# A nanobody against a Massilia DUF3168 protein

The target is a DUF3168 domain-containing protein from Massilia.

Target sequence: MTPHEQIRLVLGELAGGRVFPGIADAGTPTPYVTFQVIGGPPINFITGEVPAKRFMRVQINVWSDTSIEAFEVVEQVENAFHAEKVLQMEVLTNPSDTYDELTEHRGAMQEFQLFL

Starting nanobody, numbered sequentially along the chain: QVQLVESGGGLVQPGGSLRLSCAASGSDVSDYGHGWYRQAPGKQRELVAHITKRGYAQYADSVKGRFTISRDNAKNTVYLQMNSLKPEDTAVYYCNEVPFEYGPSGRLSYRGGKSWGQGTQVTVSS

Folding the sequences together gives this model.
Amino acid sequence: MTPHEQIRLVLGELAGGRVFPGIADAGTPTPYVTFQVIGGPPINFITGEVPAKRFMRVQINVWSDTSIEAFEVVEQVENAFHAEKVLQMEVLTNPSDTYDELTEHRGAMQEFQLFL
Amino acid sequence: QVQLVESGGGLVQPGGSLRLSCAASGSDVSDYGHGWYRQAPGKQRELVAHITKRGYAQYADSVKGRFTISRDNAKNTVYLQMNSLKPEDTAVYYCNEVPFEYGPSGRLSYRGGKSWGQGTQVTVSS
């Protein structure tokens, strides 16, 4: 299962299932979640083997008509990652406000380290 | 039946401080996010500050660095500490629960709006 598929599976029912890698389709109802896997520390085995899993930095964005809803939903993302112990989640940032000029949606952004 | 009662307002000079209280009964403040809102005469009610169940806070740009939202679960009370008050902060201040919840099926559902209380007046004037 790819890192993107694992994230989508864990977040599955949040925001009515509107959870997308990268970008959401035009006209997607709020709230919805987009995410990016933005790298992470490499694991280098002394034998030169490629690891099956690695720690990755994941940016989560929640988009809504209101900032208050976006913040509340991103807290549910944190709860979902925390509940899935195999992910070994660490919170890297507190939630912060963001804004999408194209859709005019309010955003809440938070970053996590996940073992994928 | 949930009731939220605002208090702590008053008249202060510019640069002064006030601490507003939002005392809850009929629900635990730890079960929901909460917001402080304000409404000046002739203006729409606006969000000032919001605190989530985990304690993450966000603020309107006009109050960042001056106001702090907090929660005391033992007293069942949400607070707004207002420092460096300006005449533009003059308004009636209200608190309310976030109007939605995360259901047991993992779906977000809207609970409908709560009635607004009477609020507490803050007046910043020399």

All structures here are modeled, so every effect on binding is a prediction, not a measurement.

## Across the three CDRs

What follows from changing the binder's G to S at position 33, Q to A at 58, Y to M at 102 and G to P at 112? G33 grazes target E72, and G112 has no lasting contact. Q58 rests on target S67 and F71 and hydrogen-bonds to D97, while Y102 lies against target L14 and Q76.

Result: The variant comes out ahead in the prediction and becomes the parent. A58 meets target I68 and F71, while M102 only skims the surface. The pose shifts: binder D61 gains a salt bridge to target R106, binder K64 and S105 bond to target S67 and R18 respectively, and binder H50 and V98 lose packing. The new seating may explain the gain, but no single change can be credited.

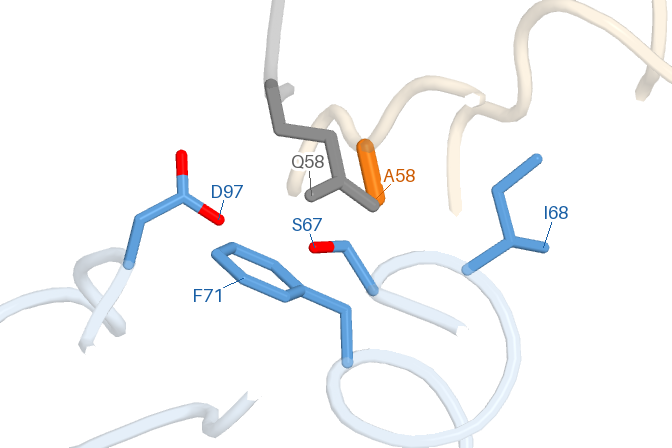
Q to A at position 58 beside target S67, I68, F71 and D97, with the old side chain gray, the new one orange and the target blue. Throughout, dashed lines are the polar contacts of just the one model drawn; only those that persist from model to model count as bonds in the text.

What about S to E at position 33, R to H at 54, F to R at 100 and R to Y at 107? S33 and F100 touch target E72. R54 forms a salt bridge with target E78, and R107 does so with target D65 and E69.

Result: This step is far inferior by the score, and the model cannot place the binder reliably. Losing arginines that face acidic residues is a plausible cause.

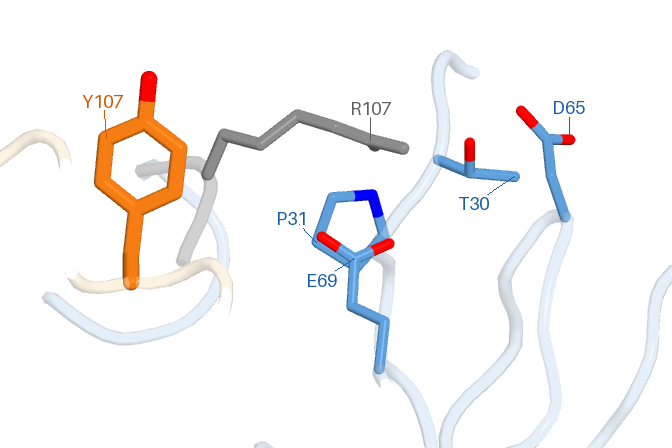
R to Y at position 107, overlaid on the parent's pose near target T30, P31, D65 and E69.

## The CDR3 loop

How does Y to L at position 110 fare? The tyrosine lies against target I68 and E69 and hydrogen-bonds to their backbone.

Result: Leucine is superior by the score and is carried forward. It only brushes target I68, while binder A58 gains contact with target S67. The tyrosine's bonds appear dispensable, and a smaller side chain may let its neighbors settle.

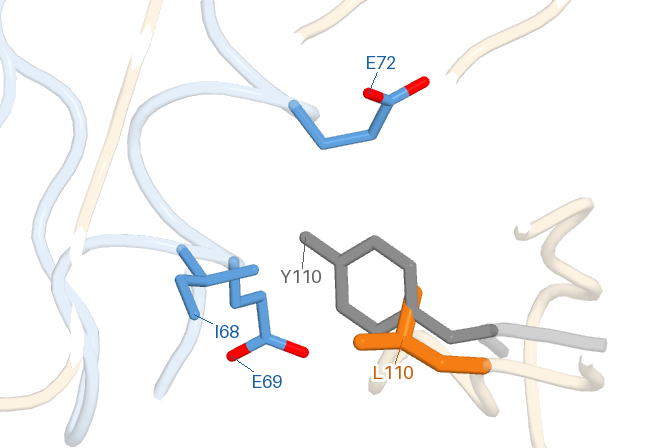
Y to L at position 110, with target I68, E69 and E72.

What happens with P to T at position 99? This proline makes no persistent contact with the target.

Result: The design comes out far behind in the prediction, with no dependable pose. Contacts do not explain this, but proline's rigid ring may set the path of CDR3.

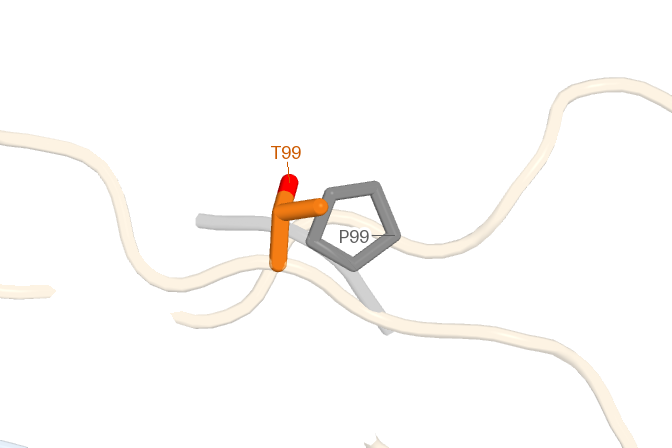
P to T at position 99, overlaid on the parent's pose, with no target residue close enough to draw.

## CDR2 and CDR3 along the target's helix

What do R to S at position 54 and A to Q at 58 do together? R54 pairs with target E78, contacts E75 and hydrogen-bonds to N79. A58 sits against target S67, I68 and F71.

Result: By the score the pair is far inferior, and its placement is uncertain. The starting design docks with Q58, so suspicion falls more on the short, uncharged serine.

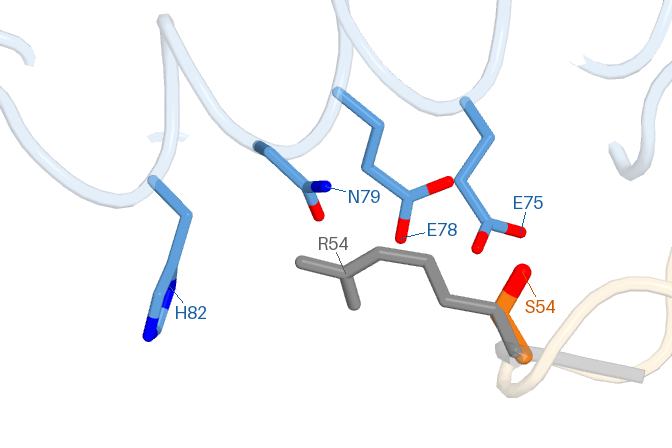
R to S at position 54, overlaid on the parent's pose near target E75, E78, N79 and H82.

And Y to R at position 56 with R to K at 107? Y56 hydrogen-bonds to target E78 and Q110 and leans on N94 and P95. R107 bonds to target T30 as well as D65 and E69.

Result: The variant falls far behind in the prediction and has no trustworthy pose. Lysine keeps the charge but lacks arginine's broad hydrogen-bonding group, and the ring at 56 is gone too. Either loss could matter.

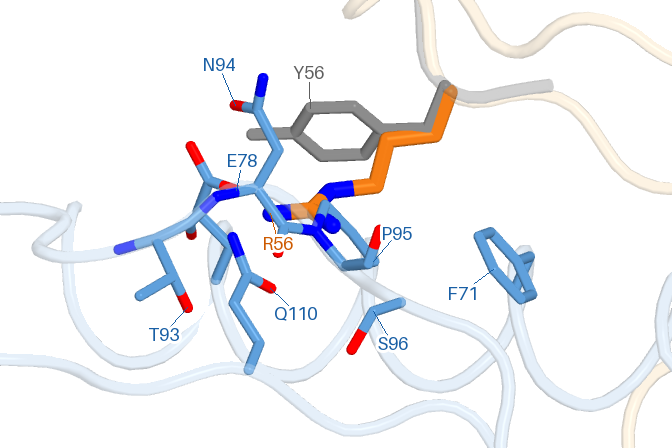
Y to R at position 56, overlaid on the parent's pose near target E78, N94, P95 and Q110.

What is the effect of F to Y at position 100? The phenylalanine rests on target E72 and Q76.

Result: Tyrosine is inferior by the score. It keeps both partners and adds a hydrogen bond to target Q76, which perhaps fails to repay the cost of taking a hydroxyl out of water.

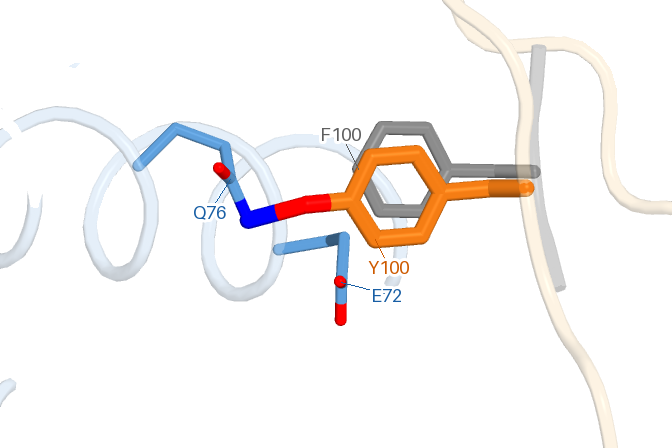
F to Y at position 100, with target E72 and Q76.

What comes of G to L at position 55? The glycine lightly touches target E75.

Result: Leucine comes out far behind in the prediction. It finds no stable partner, and binder Y56 and A58 lose their packing with target N94 and S67 respectively. The CDR2 turn may need a backbone shape that glycine adopts most easily.

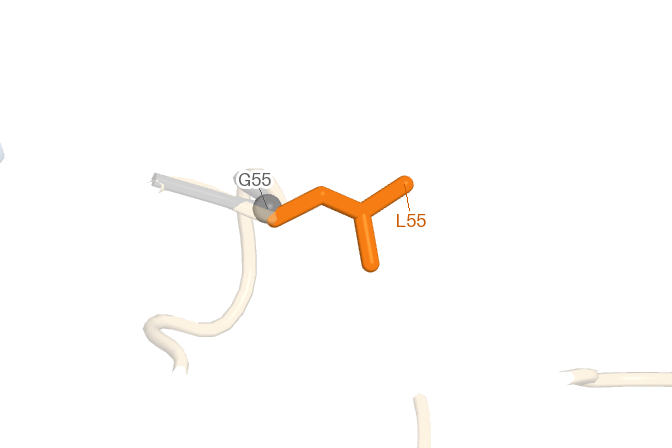
G to L at position 55, with no target residue close enough to draw.

How do R to M at position 107 and L to I at 108 fare? R107 holds target T30, D65 and E69. L108 bonds through its backbone to target E69 and lies against E72 and V73.

Result: The score rates this step far inferior, and no clear pose emerges. Methionine cannot form salt bridges, which makes it the likelier cause.

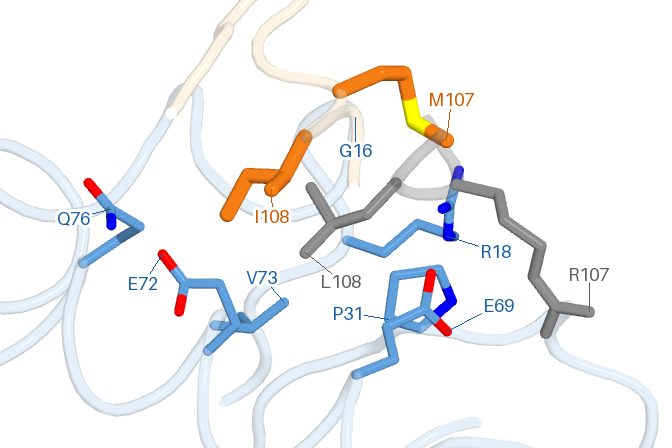
R to M at position 107 and L to I at 108, overlaid on the parent's pose near target P31, E69, E72 and V73.

What about S to F at position 33 with K to R at 53? S33 is in faint contact with target E72, and K53 bonds to target E75 through its backbone.

Result: In the prediction this pair lands far behind, without a reliable pose. Arginine could make the same backbone bond, so crowding by phenylalanine is a reasonable guess.

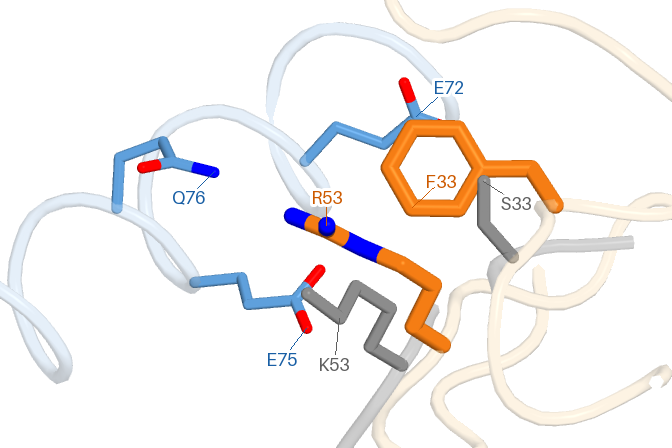
S to F at position 33 and K to R at 53, with target E72, E75 and Q76.

What if R to N at position 54 accompanies F to Y at 100? R54 engages target E75, E78 and N79, while F100 covers target E72 and Q76.

Result: The combination is far inferior by the score and cannot be docked with confidence. Y100 alone keeps a pose, so the extra damage probably comes from losing arginine's reach and charge.

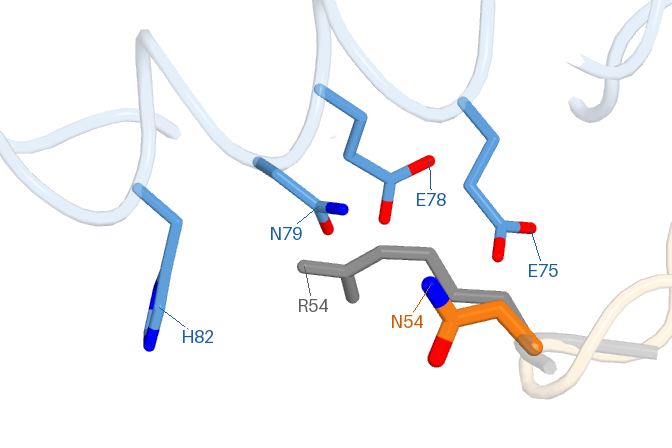
R to N at position 54, overlaid on the parent's pose near target E75, E78, N79 and H82.

What follows from R to K at position 54, Y to R at 56, G to A at 106 and L to N at 110? R54 and Y56 share target E78. G106 skims target A15, G16, R18 and P31, and L110 grazes target I68.

Result: This variant comes out far behind in the prediction, its pose unresolved. Keeping a positive charge at 54 is not enough here, though the cause could lie with any of the changes.

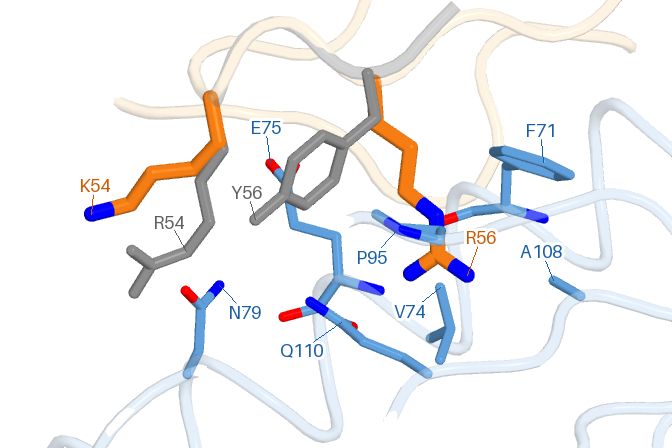
R to K at position 54 and Y to R at 56, overlaid on the parent's pose near target F71, E75, N79, P95 and Q110.

What does L to I at position 108 do alone? The leucine contacts target E72 and V73, with a backbone bond to E69.

Result: The design is about level by the score, and the parent stays. Isoleucine keeps those contacts and also rests on target E69. This points to the change at 107 as the problem in the earlier pairing.

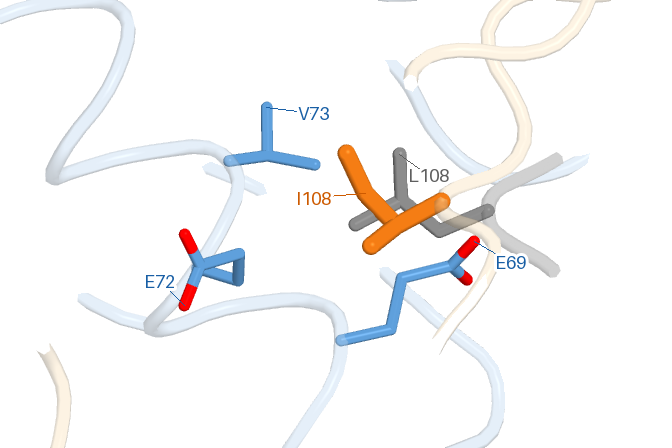
L to I at position 108, with target E69, E72 and V73.

## The periphery and the central loops

How do D to T at position 28 and R to K at 111 fare? Neither residue holds a lasting contact with the target.

Result: The pair comes out ahead in the prediction and becomes the parent. The new residues also stay clear of the target, so contacts do not explain the gain.

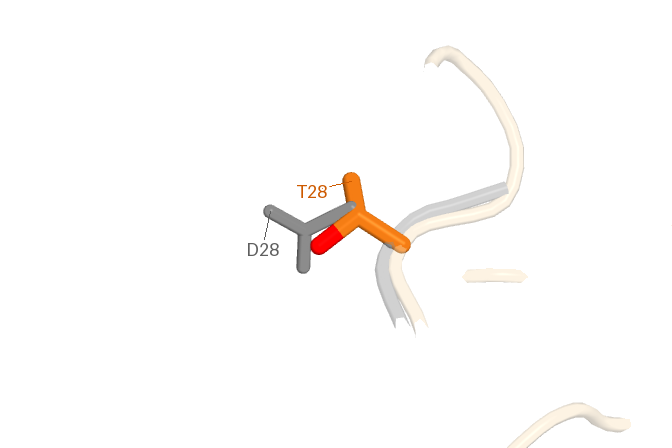
D to T at position 28, with no target residue close enough to draw.

What about Y to R at position 56 with S to D at 105? Y56 touches target E78, N94, P95 and Q110, and the backbone of S105 bonds to target R18.

Result: This step is inferior by the score. D105 keeps the backbone bond. R56 forms salt bridges with target E75 and E78 and still touches N94 and P95, but loses Q110. The ring may fit better than added charge, though D105 could share the blame. Since R56 can dock, the earlier loss of pose may owe more to K107.

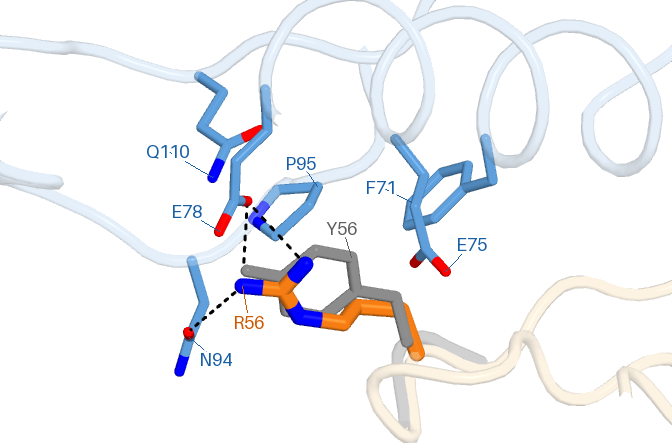
Y to R at position 56, with target E75, E78, N94, P95 and Q110.

What happens with Y to H at position 56, Y to D at 59, G to P at 106 and L to V at 110? Y56 spans target E78, N94, P95 and Q110. The others make only glancing contacts: Y59 with target S67 and I68, G106 around target R18, and L110 with target I68.

Result: The prediction puts this design far behind, with no convincing placement. Histidine's shorter reach or proline's constraint on the loop might be responsible.

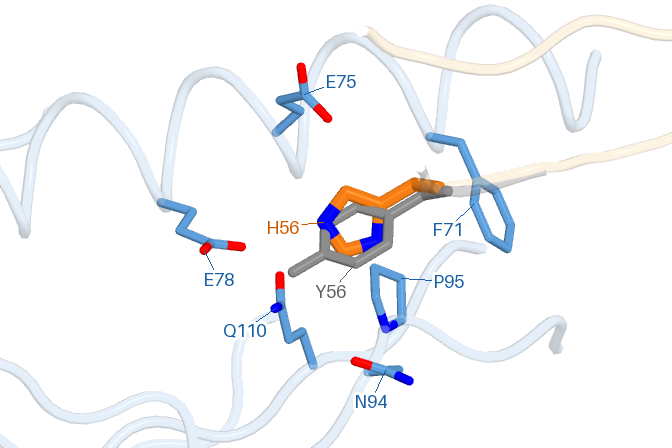
Y to H at position 56, overlaid on the parent's pose near target E78, N94, P95 and Q110.

And T to D at position 28, R to S at 54, M to F at 102 and K to R at 111? T28 and K111 have no regular partners, M102 brushes target E13 and L14, and R54 grips target E75, E78 and N79.

Result: It is far inferior by the score, and the pose is again uncertain. An earlier parent docks with D28 and R111, leaving S54 as the main suspect, although F102 is untested alone.

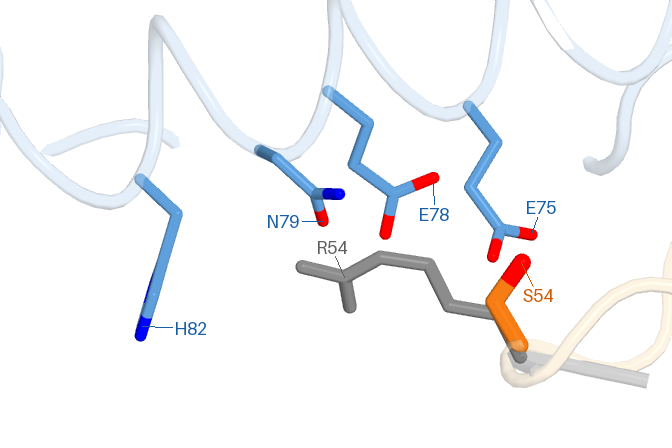
R to S at position 54, overlaid on the parent's pose near target E75, E78, N79 and H82.

What comes of T to S at position 52, Y to F at 59, F to I at 100 and L to Y at 108? T52 lies against target E72 and E75, bonding to the latter, and Y59 skims target S67 and I68. F100 covers target E72 and Q76, and L108 covers target E69, E72 and V73.

Result: The variant comes out behind in the prediction. S52 keeps the bond but loses the packing, F59 stays marginal, and I100 no longer reaches target Q76. Y108 retains its backbone bond, but its side chain now meets target V73 and Q76. Looser packing around target E72 may be the cost.

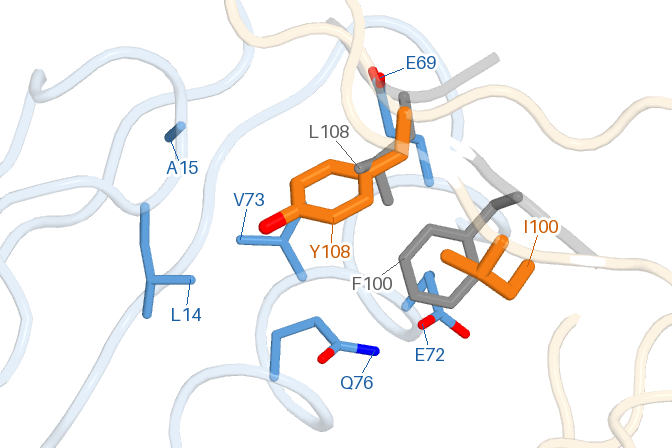
F to I at position 100 and L to Y at 108, with target E69, E72, V73 and Q76.

## What this target wants

The best design is far superior to the start by the score, with a confidently predicted interface. It carries the changes to T28, S33, A58, M102, L110, K111 and P112.

Final sequence: QVQLVESGGGLVQPGGSLRLSCAASGSTVSDYSHGWYRQAPGKQRELVAHITKRGYAAYADSVKGRFTISRDNAKNTVYLQMNSLKPEDTAVYYCNEVPFEMGPSGRLSLKPGKSWGQGTQVTVSS

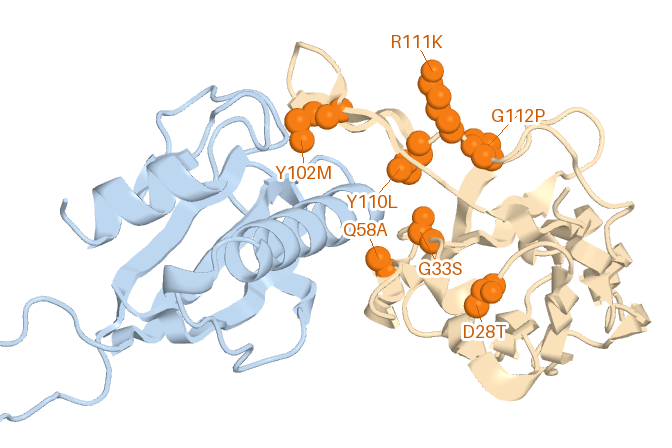
The final complex, with the target pale blue, the binder pale orange and side chains that differ from the start as orange spheres.

The predictions favor a binder that meets the target's acidic helix with arginine at two places: binder R54 at target E78, and binder R107 at target D65 and E69. Every variant replacing either loses its pose, even with lysine, though each also carries other changes.

They also favor binder Y56 against target E78 and P95, F100 over target E72 and Q76, and leucine or isoleucine at 108 against target V73. Binder H50 and T52 supply hydrogen bonds to target E72 and E75, and L47 and a small A58 cover target I68. Framework D61 and K64 add salt bridges to target R106 and D97.

The predictions argue against replacing binder G55 with leucine or P99 with threonine, although neither residue offers much contact, and against returning to tyrosine at 110. Nor do they reward polar contacts for their own sake: both Y100 and R56 add some, in designs that come out behind.